# Mutating a nanobody against an Enterococcus LytTR-type protein

A lysine in a short target loop, touched by two of the binder's CDRs, was the landmark of this site. The target was an HTH LytTR-type domain-containing protein from Enterococcus, possibly a single domain of it, and the binder was a 118-residue nanobody.

Target sequence: MRIKLFQEDALEEDRTEIYYREMTEQIEKVRQLLEDSVPQLFGLEDGEQVLLSLEEIFYIDTVDKKTFAYLRKQVYQIQGSLTFLESALSKHGFCRISKANIVNIQQIERVKSEANMRLKVVLNNQEELVISRYYRKIFQNYLKKVRGILHD

Starting nanobody: QVQLQESGGGLVQAGGSLRLSCTTSGFTSSISLMSWFRQAPGEEREFVGRIALGYGITRYADSVKGRFTISRDNAKNTFYLQMNSLKTEDTAVYYCAAIDRRTDDAYWGQGTQVTVSS

Computed backbone of the complex, before any changes:
């Protein structure tokens, strides 16, 4: 497979065009990777599934082996472990910050240092989460990759 | 119309307990979250805890976890903040708050002063 990259400063968004002679398993895998970049999360409401907007989620936690997504106005039970969701949502601004929490970095208003090598995260709804000592470096590296280092 | 009123604040010695009340009126099925906040003089408002009404799930700030408990009495339209093992650092004005998910309106009480003396 030949790959050429072009920088176009006038683009409103990045785009991908794939030219092929025959559909192969390799081309199909590339297409699926590009199309599956936005996972779908469903919450439960009155026995029905509701598609959740990822950008509206502040954080995800686990309570009594059940997983919950916390939005500004509502809490939804969702499917999946924190381990699964950490991987599935990592490309969409979600970062695991403790054994019990995944945070949406787009909902972080500010971060404060705390004792014992911990960080306190203040969200746009003024709720606070603690980044445990073990997850501190992971979180800081995640932010560098998403916000600043990618400029390079 | 959703209205919130805090009460039960006062002066208490360190190690003591208080129970705050948040009396509500006009609560509808569109209110699914109820939160407690506090603000000390010269400081920013700080999250204390939240209850998810449909699930009964509570969450607390680390500074109060294990000492504070949120509960609900539907018959009296009242939410409680039970504060045990109080510290001087808990001195603040305490507020209850809710958001109506249909209108996106936020509702705050007027606050109740809690003072913990050493």
């Amino acid at each position: 497979m030949r790959i050429k990259l072009f920088q176009e400063d006038a683009l409103e968004e990045d785009r991908t065009e794939i030219y092929y002679r025959e559909m192969t398993e390799q081309i199909e895998k590339v297409r699926q990777l590009l199309e599956d970049s936005v996972p779908q999360l469903f919450g439960l409401e009155d026995g029905e599934q509701v598609l959740l907007s990822l950008e509206e989620i502040f954080y995800i936690d686990t309570v009594d082996k059940k997983t919950f997504a916390y939005l500004r106005k509502q809490v939804y039970q969702i499917q999946g472990s924190l381990t699964f969701l950490e991987s599935a949502l990592s490309k969409h601004g979600f970062c695991r910050i403790s054994k019990a929490n995944i945070v949406n970095i787009q909902q972080i208003e500010r971060v404060k240092s705390e004792a014992n090598m911990r960080l306190k995260v203040v969200l746009n709804n003024q709720e606070e989460l603690v980044i445990s000592r073990y997850y501190r470096k992971i979180f800081q590296n995640y932010l560098k990759k998403v916000r600043g280092i990618l400029h390079d | 119309q959703v209205q919130l009123q805090e009460s039960g604040g006062g002066l208490v010695q360190a190690g003591g307990s208080l129970r705050l009340s948040c009396t509500t009126s006009g609560f509808t099925s569109s209110i699914s979250l109820m939160s407690w906040f506090r603000q000390a003089p010269g400081e920013e408002r700080e999250f204390v805890g939240r209850i998810a009404l449909g699930y009964g799930i509570t969450r607390y700030a680390d500074s109060v976890k294990g000492r504070f408990t949120i509960s609900r009495d539907n018959a009296k339209n009242t939410f409680y903040l039970q504060m045990n093992s109080l510290k001087t650092e808990d001195t603040a004005v305490y507020y209850c708050a809710a958001i109506d998910r249909r209108t996106d309106d936020a509702y705050w009480g007027q606050g109740t002063q809690v003072t913990v003396s050493s």

Numbering ran sequentially along each chain, with no antibody scheme. The lysine was target K73, flanked by R72 and Q74, and the target's strands offered F68, Y70, V75 and the acidic E127. At the start, CDR1 and CDR3 met the loop, while CDR2 and part of the framework lay against the strands. Nothing was measured in a lab: every structure and every effect came from computational prediction.

## 1. D104N

D104N in the binder's CDR3 was expected to lower affinity for the target. The aspartate had formed salt bridges with target R72 and K73, and with asparagine the nanobody could not be placed reliably. Asparagine has nearly the same shape but no charge, so the starting design probably relied on that attraction to the basic loop.

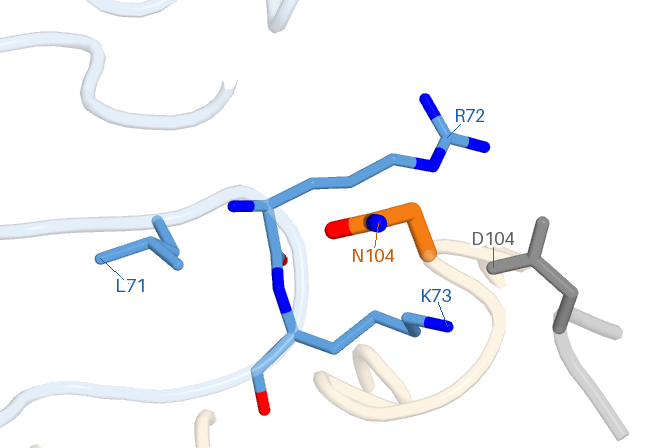
D104N overlaid on the earlier pose, with the old side chain in gray, the new one in orange, and target L71, R72 and K73 in blue. These views use one predicted model apiece and draw its polar contacts as dashes; the text follows the consensus of the predictions, so the two can differ.

## 2. Y55L

The next variant modeled was Y55L in CDR2, and it appeared to impair binding. The tyrosine had rested against target F68, V75 and Q77 and hydrogen-bonded to the Q77 backbone. No trustworthy arrangement emerged for the leucine variant, perhaps because leucine offers neither a broad ring nor a hydroxyl. The starting design was retained.

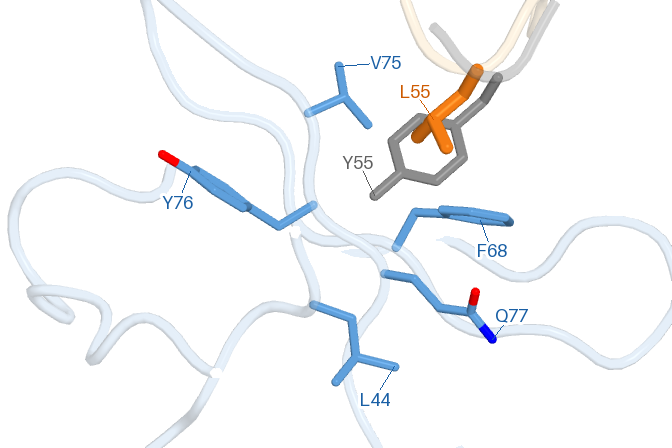
Y55L beside target L44, F68, V75, Y76 and Q77.

## 3. S32T and T103V

Our model estimated that S32T in CDR1 with T103V in CDR3 boosted binding. Binder residue 32 stayed against target Q74, but its hydrogen bond moved from Q74 to the K73 backbone. Binder residue 103, previously without a steady partner, gained a backbone hydrogen bond to K73.

A firmer hold on the loop may have outweighed the contacts that binder L33 and R101 lost, though neither mutation could be credited alone. Both entered the best design so far.

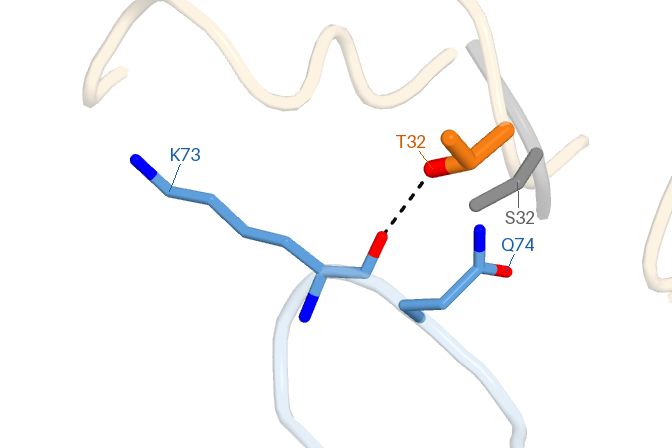
S32T with target K73 and Q74.

## 4. R50L and V103E

Once R50L and V103E were introduced, the binder was predicted to hold the target more loosely. In CDR2, R50 had made a salt bridge with target E127, a hydrogen bond to Y59 and contact with Y70, whereas leucine only grazed E127. Binder E103 kept the backbone bond to target K73. That made the missing arginine the likelier cause, although the mutations were not separated.

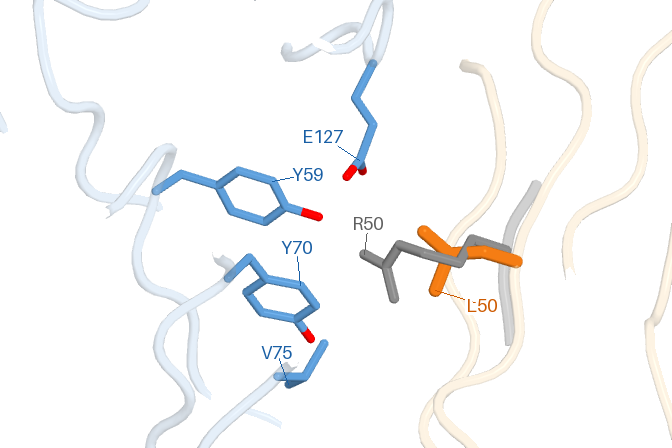
R50L among target Y59, Y70, V75 and E127.

## 5. G54K

G54K in the binder's CDR2 was expected to raise affinity greatly. The glycine had no lasting contact, while the lysine reached target D46 and formed a salt bridge. A long, positive side chain plausibly extended the interface to an acidic patch at its edge. K54 was carried forward in the best design so far.

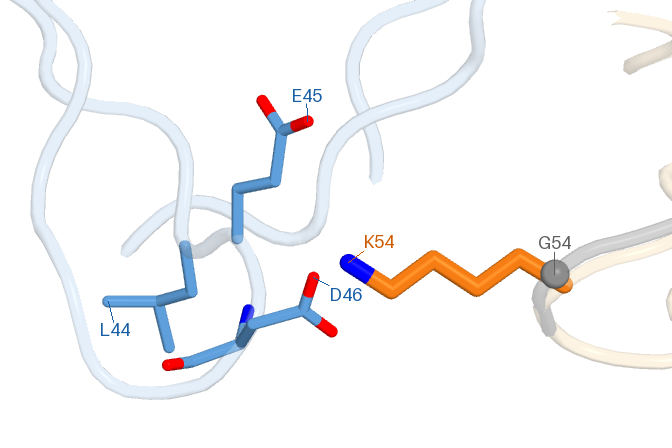
G54K near target L44, E45 and D46.

## 6. R59W

Here R59W in CDR2 was modeled, and it appeared to impair binding severely. The arginine had lain against target Y59 and L129, paired with E127 and hydrogen-bonded to the E128 backbone. With tryptophan, the binder's placement became uncertain. A rigid, neutral ring was probably a poor substitute for a flexible chain with a charged tip.

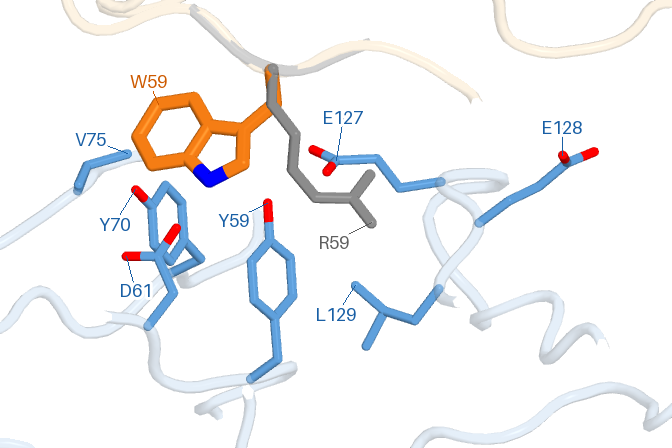
R59W overlaid on the earlier pose, near target Y59, Y70, E127, E128 and L129.

## 7. R59L and R101N

By our model's estimate, R59L together with R101N diminished binding. Leucine preserved contact with target L129 but gave up Y59 and the polar links to E127 and E128. In CDR3, N101 lost the salt bridge to target E45 and merely brushed K73 and Q74. Each mutation removed a charge pair, so either could have been responsible.

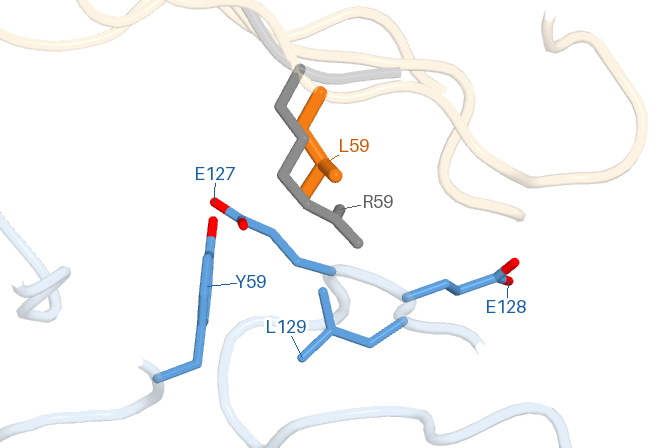
R59L with target Y59, E127, E128 and L129.

## 8. L33W

With L33W in CDR1, the binder was computed to bind far more loosely. Leucine had made only glancing contact with target R72 and V75, and tryptophan settled against Y70, Q74 and V75. These fuller contacts did not explain the decline. The bulky indole may have been hard to accommodate, and the mutation was dropped.

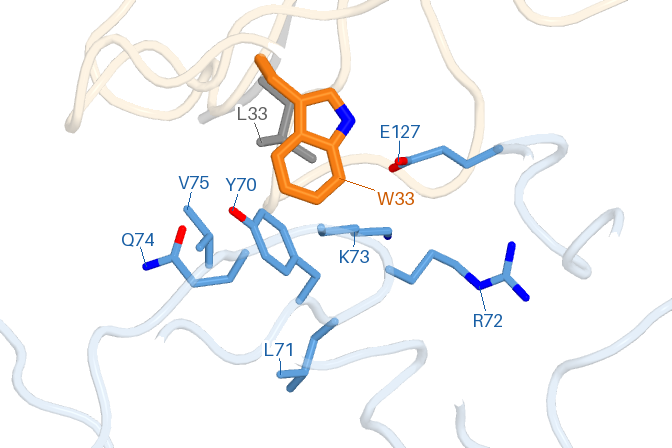
L33W alongside target Y70 through V75 and E127.

## 9. T32N and K54V

T32N and K54V in the binder were expected to lower affinity sharply. Asparagine kept the hydrogen bond to the target K73 backbone and added one to Q74. Valine lost the salt bridge with target D46 and scarcely reached Q74. The lost charge pair was the visible cost, but a poorer fit at binder position 32 could not be excluded.

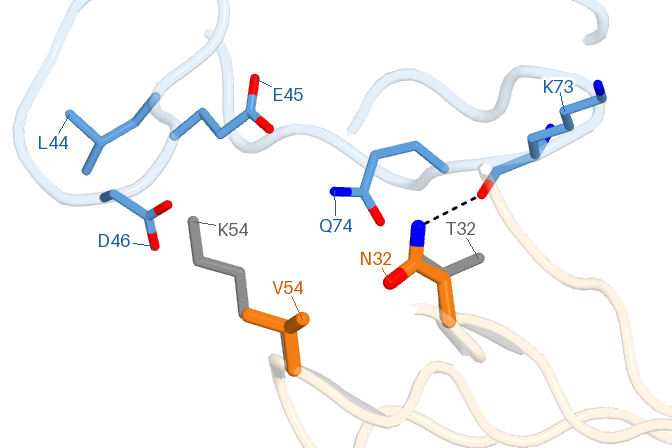
T32N and K54V with target L44, E45, D46, K73 and Q74.

## 10. A52M and V103Q

This variant combined A52M with V103Q, and in the model it appeared to impair binding greatly. Binder A52 had sat against target V75, and the backbone of binder V103 had bonded to target K73. No dependable complex was obtained afterward. Methionine may have crowded the space over V75, though its effect was not isolated.

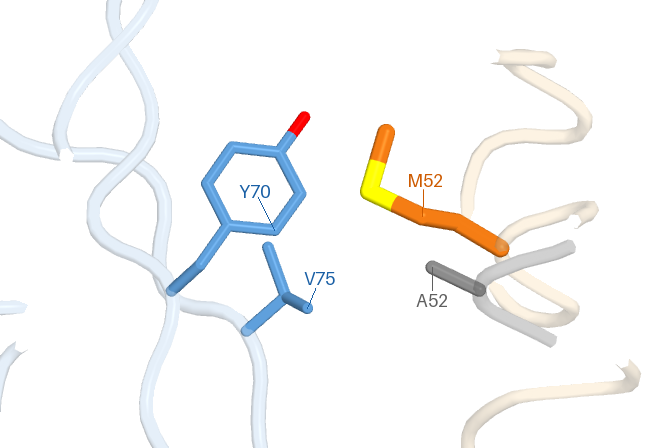
A52M next to target Y70 and V75.

## 11. L33F

Our model estimated that L33F boosted binding. In place of leucine's marginal contacts, phenylalanine lay against target Y70, K73, Q74 and V75. Given the tryptophan result, a single ring seemed large enough to fill this space without overfilling it. Binder K54 lost its salt bridge to target D46, yet the variant became the best design so far.

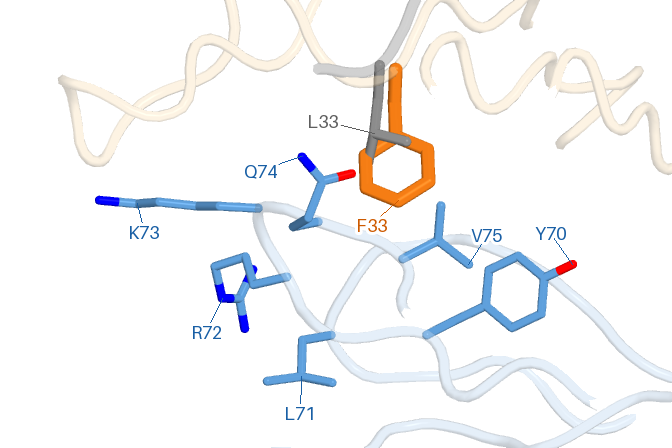
L33F alongside target Y70 through V75.

## 12. R50E and I57P

Once R50E and I57P were made in CDR2, the binder was predicted to bind much more loosely. R50 had paired with target E127, and I57 had covered target V63 and F68. The variant had no well-defined position on the target. Glutamate could have repelled E127, and proline could have distorted the CDR2 backbone.

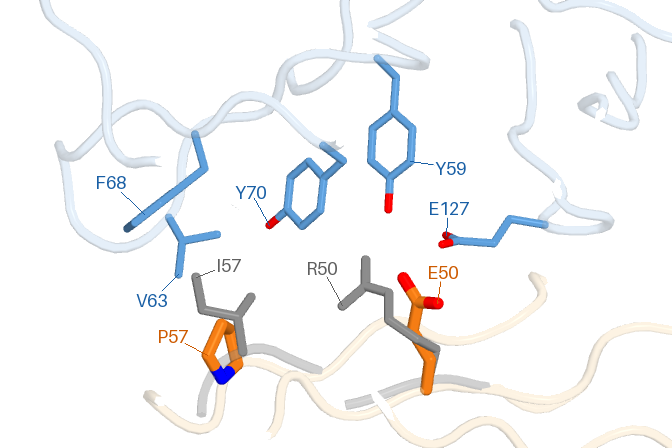
R50E and I57P overlaid on the earlier pose, with target Y59, V63, F68, Y70 and E127.

## 13. A52V

A52V in the binder was expected to lower affinity. Valine touched target V75 just as alanine had, while binder K54 regained its salt bridge to target D46 and binder R59 gained a hydrogen bond to target Y59. The contacts therefore did not account for the loss. Taken with the methionine variant, it suggested little spare room at this position.

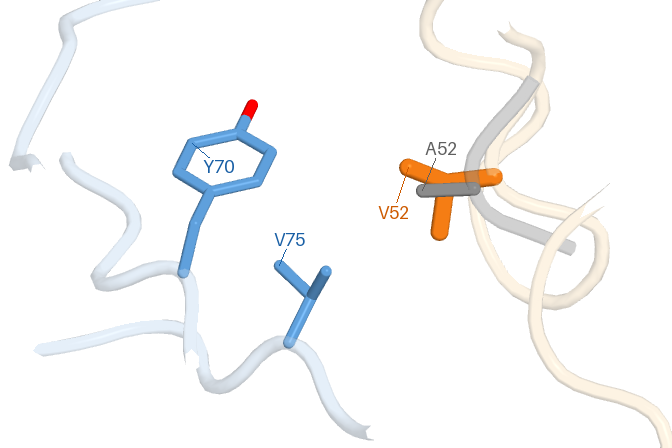
A52V next to target Y70 and V75.

## 14. Y55S and I57Y

Y55S and I57Y were modeled together, and they appeared to impair binding severely. The original pair had covered a largely nonpolar target surface that included V63, F68, V75 and Y76. The new contacts could not be assigned with confidence. Serine probably left part of that surface bare, and tyrosine may have been too large for binder position 57.

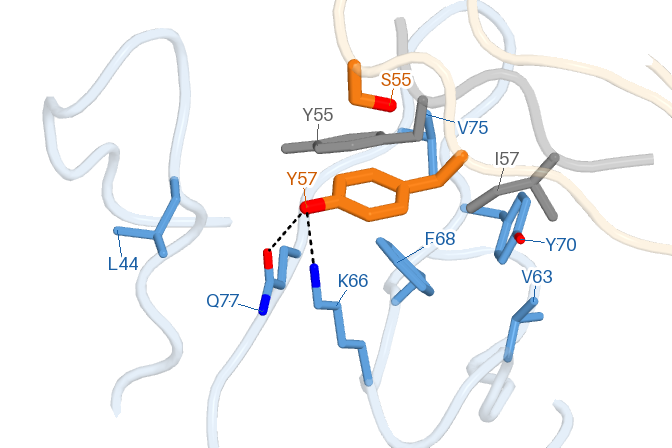
Y55S and I57Y near target V63, F68, Y70, V75 and Q77.

## 15. D104Q

Our model estimated that D104Q made little difference to binding. The aspartate's salt bridge with target K73 gave way to a faint contact. This contrasted with D104N, but by now the aspartate no longer paired with target R72, and the mutations accumulated around the loop may have made its charge less important. D104 was kept.

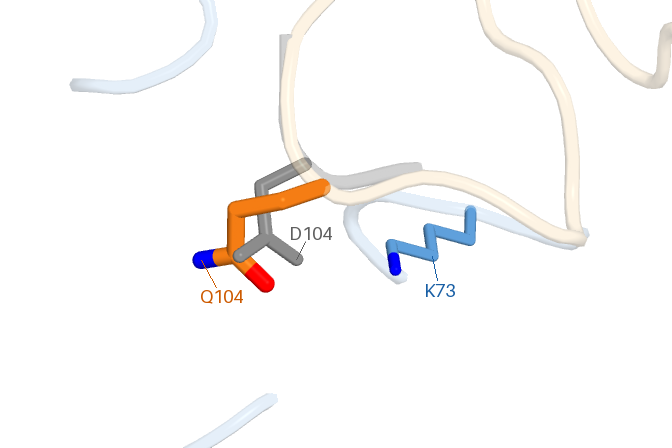
D104Q beside target K73.

## 16. R50V and Y55N

With R50V and Y55N in place, the binder was predicted to bind far more loosely. Binder R50 had engaged target Y59, Y70 and E127, and binder Y55 had spanned target F68 and V75 through Q77. No convincing binding mode remained. Both replacements were shorter and presumably could not reproduce those contacts, although their shares of the loss were unknown.

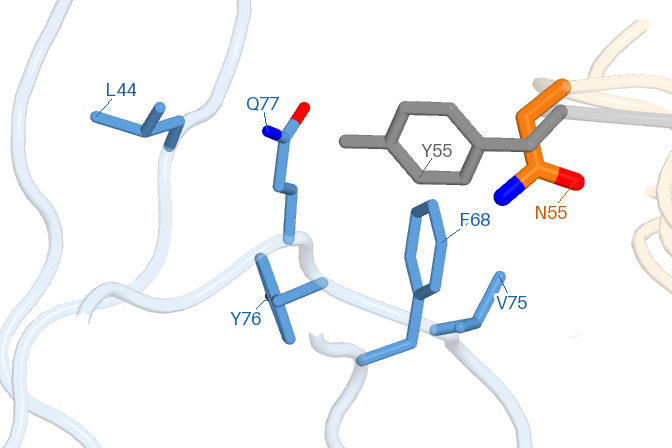
Y55N with target L44, F68, V75, Y76 and Q77.

## 17. K54E

K54E in the binder was expected to leave affinity essentially intact. In the best design so far, the lysine hydrogen-bonded to the backbone of target L44, whereas glutamate only skimmed target Q74 and V75. Tolerance of a charge reversal suggested that the lysine mattered less once its salt bridge to target D46 had gone. K54 stayed.

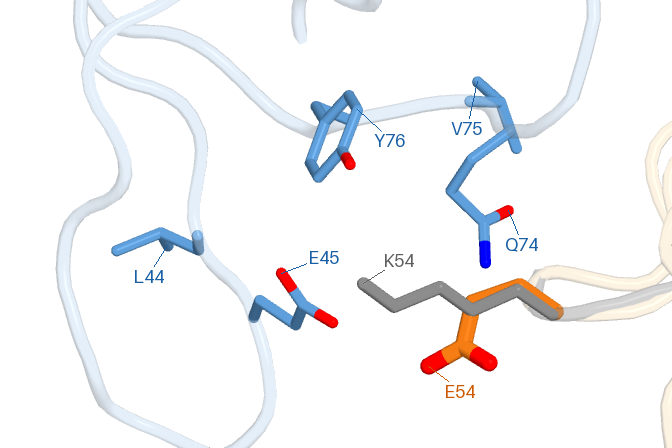
K54E near target L44, E45, Q74, V75 and Y76.

## 18. T32P and K54H

The model was given T32P with K54H, and the pair appeared to impair binding greatly. Proline still lay against target K73 and Q74 but lost the hydrogen bond to the K73 backbone, and histidine found no stable partner. Because binder position 54 had tolerated glutamate, suspicion fell on proline, which cannot donate a hydrogen bond and constrains the backbone. It was not tested alone.

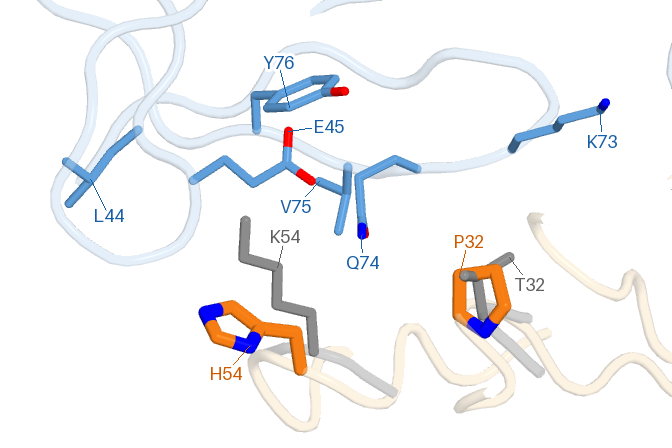
T32P and K54H with target L44, E45 and K73 through Y76.

## The resulting design

The best design overall was variant 11, carrying S32T, L33F, G54K and T103V. It was predicted to bind far better than the starting nanobody, with a confidently modeled interface.

Final sequence: QVQLQESGGGLVQAGGSLRLSCTTSGFTSSITFMSWFRQAPGEEREFVGRIALKYGITRYADSVKGRFTISRDNAKNTFYLQMNSLKTEDTAVYYCAAIDRRVDDAYWGQGTQVTVSS

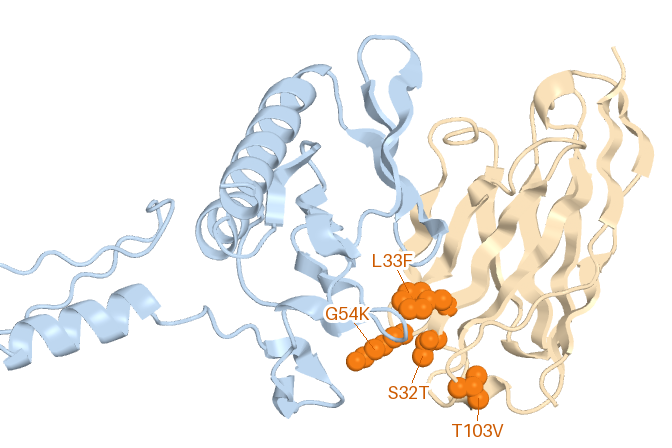
The whole final complex, with the target in pale blue, the binder in pale orange and the side chains changed from the start as orange spheres.

## What this target wants from a binder

The predictions favored a CDR2 matched to both the polar and nonpolar parts of the target's strands. Binder R50 paired with target E127, and binder R59 ended up against target Y59 and L129 with a hydrogen bond to target N101. Binder Y55 and I57 supplied an aromatic ring and a branched hydrophobic chain over target F68, while small A52 suited the spot against target V75. Every variant that altered one of these five was predicted to be worse, although positions 50 and 57 were changed only alongside other mutations.

Around the target's K73 loop, the predictions favored phenylalanine at binder position 33 and the T32 and V103 pair, both hydrogen-bonded to K73. Charge at binder positions 54 and 104 depended on context: lysine and aspartate looked valuable early and replaceable later. Framework salt bridges, from binder E44 to target R110 and from binder D62 to target R118, were present at both start and finish but were never probed.

The modeling argued against removing either CDR2 arginine, shrinking Y55, enlarging A52, placing tryptophan at 33 or 59 and, less certainly, placing proline at 32 or 57. Additional contacts alone did not ensure better predicted binding, and the size of the side chain seemed to matter as well.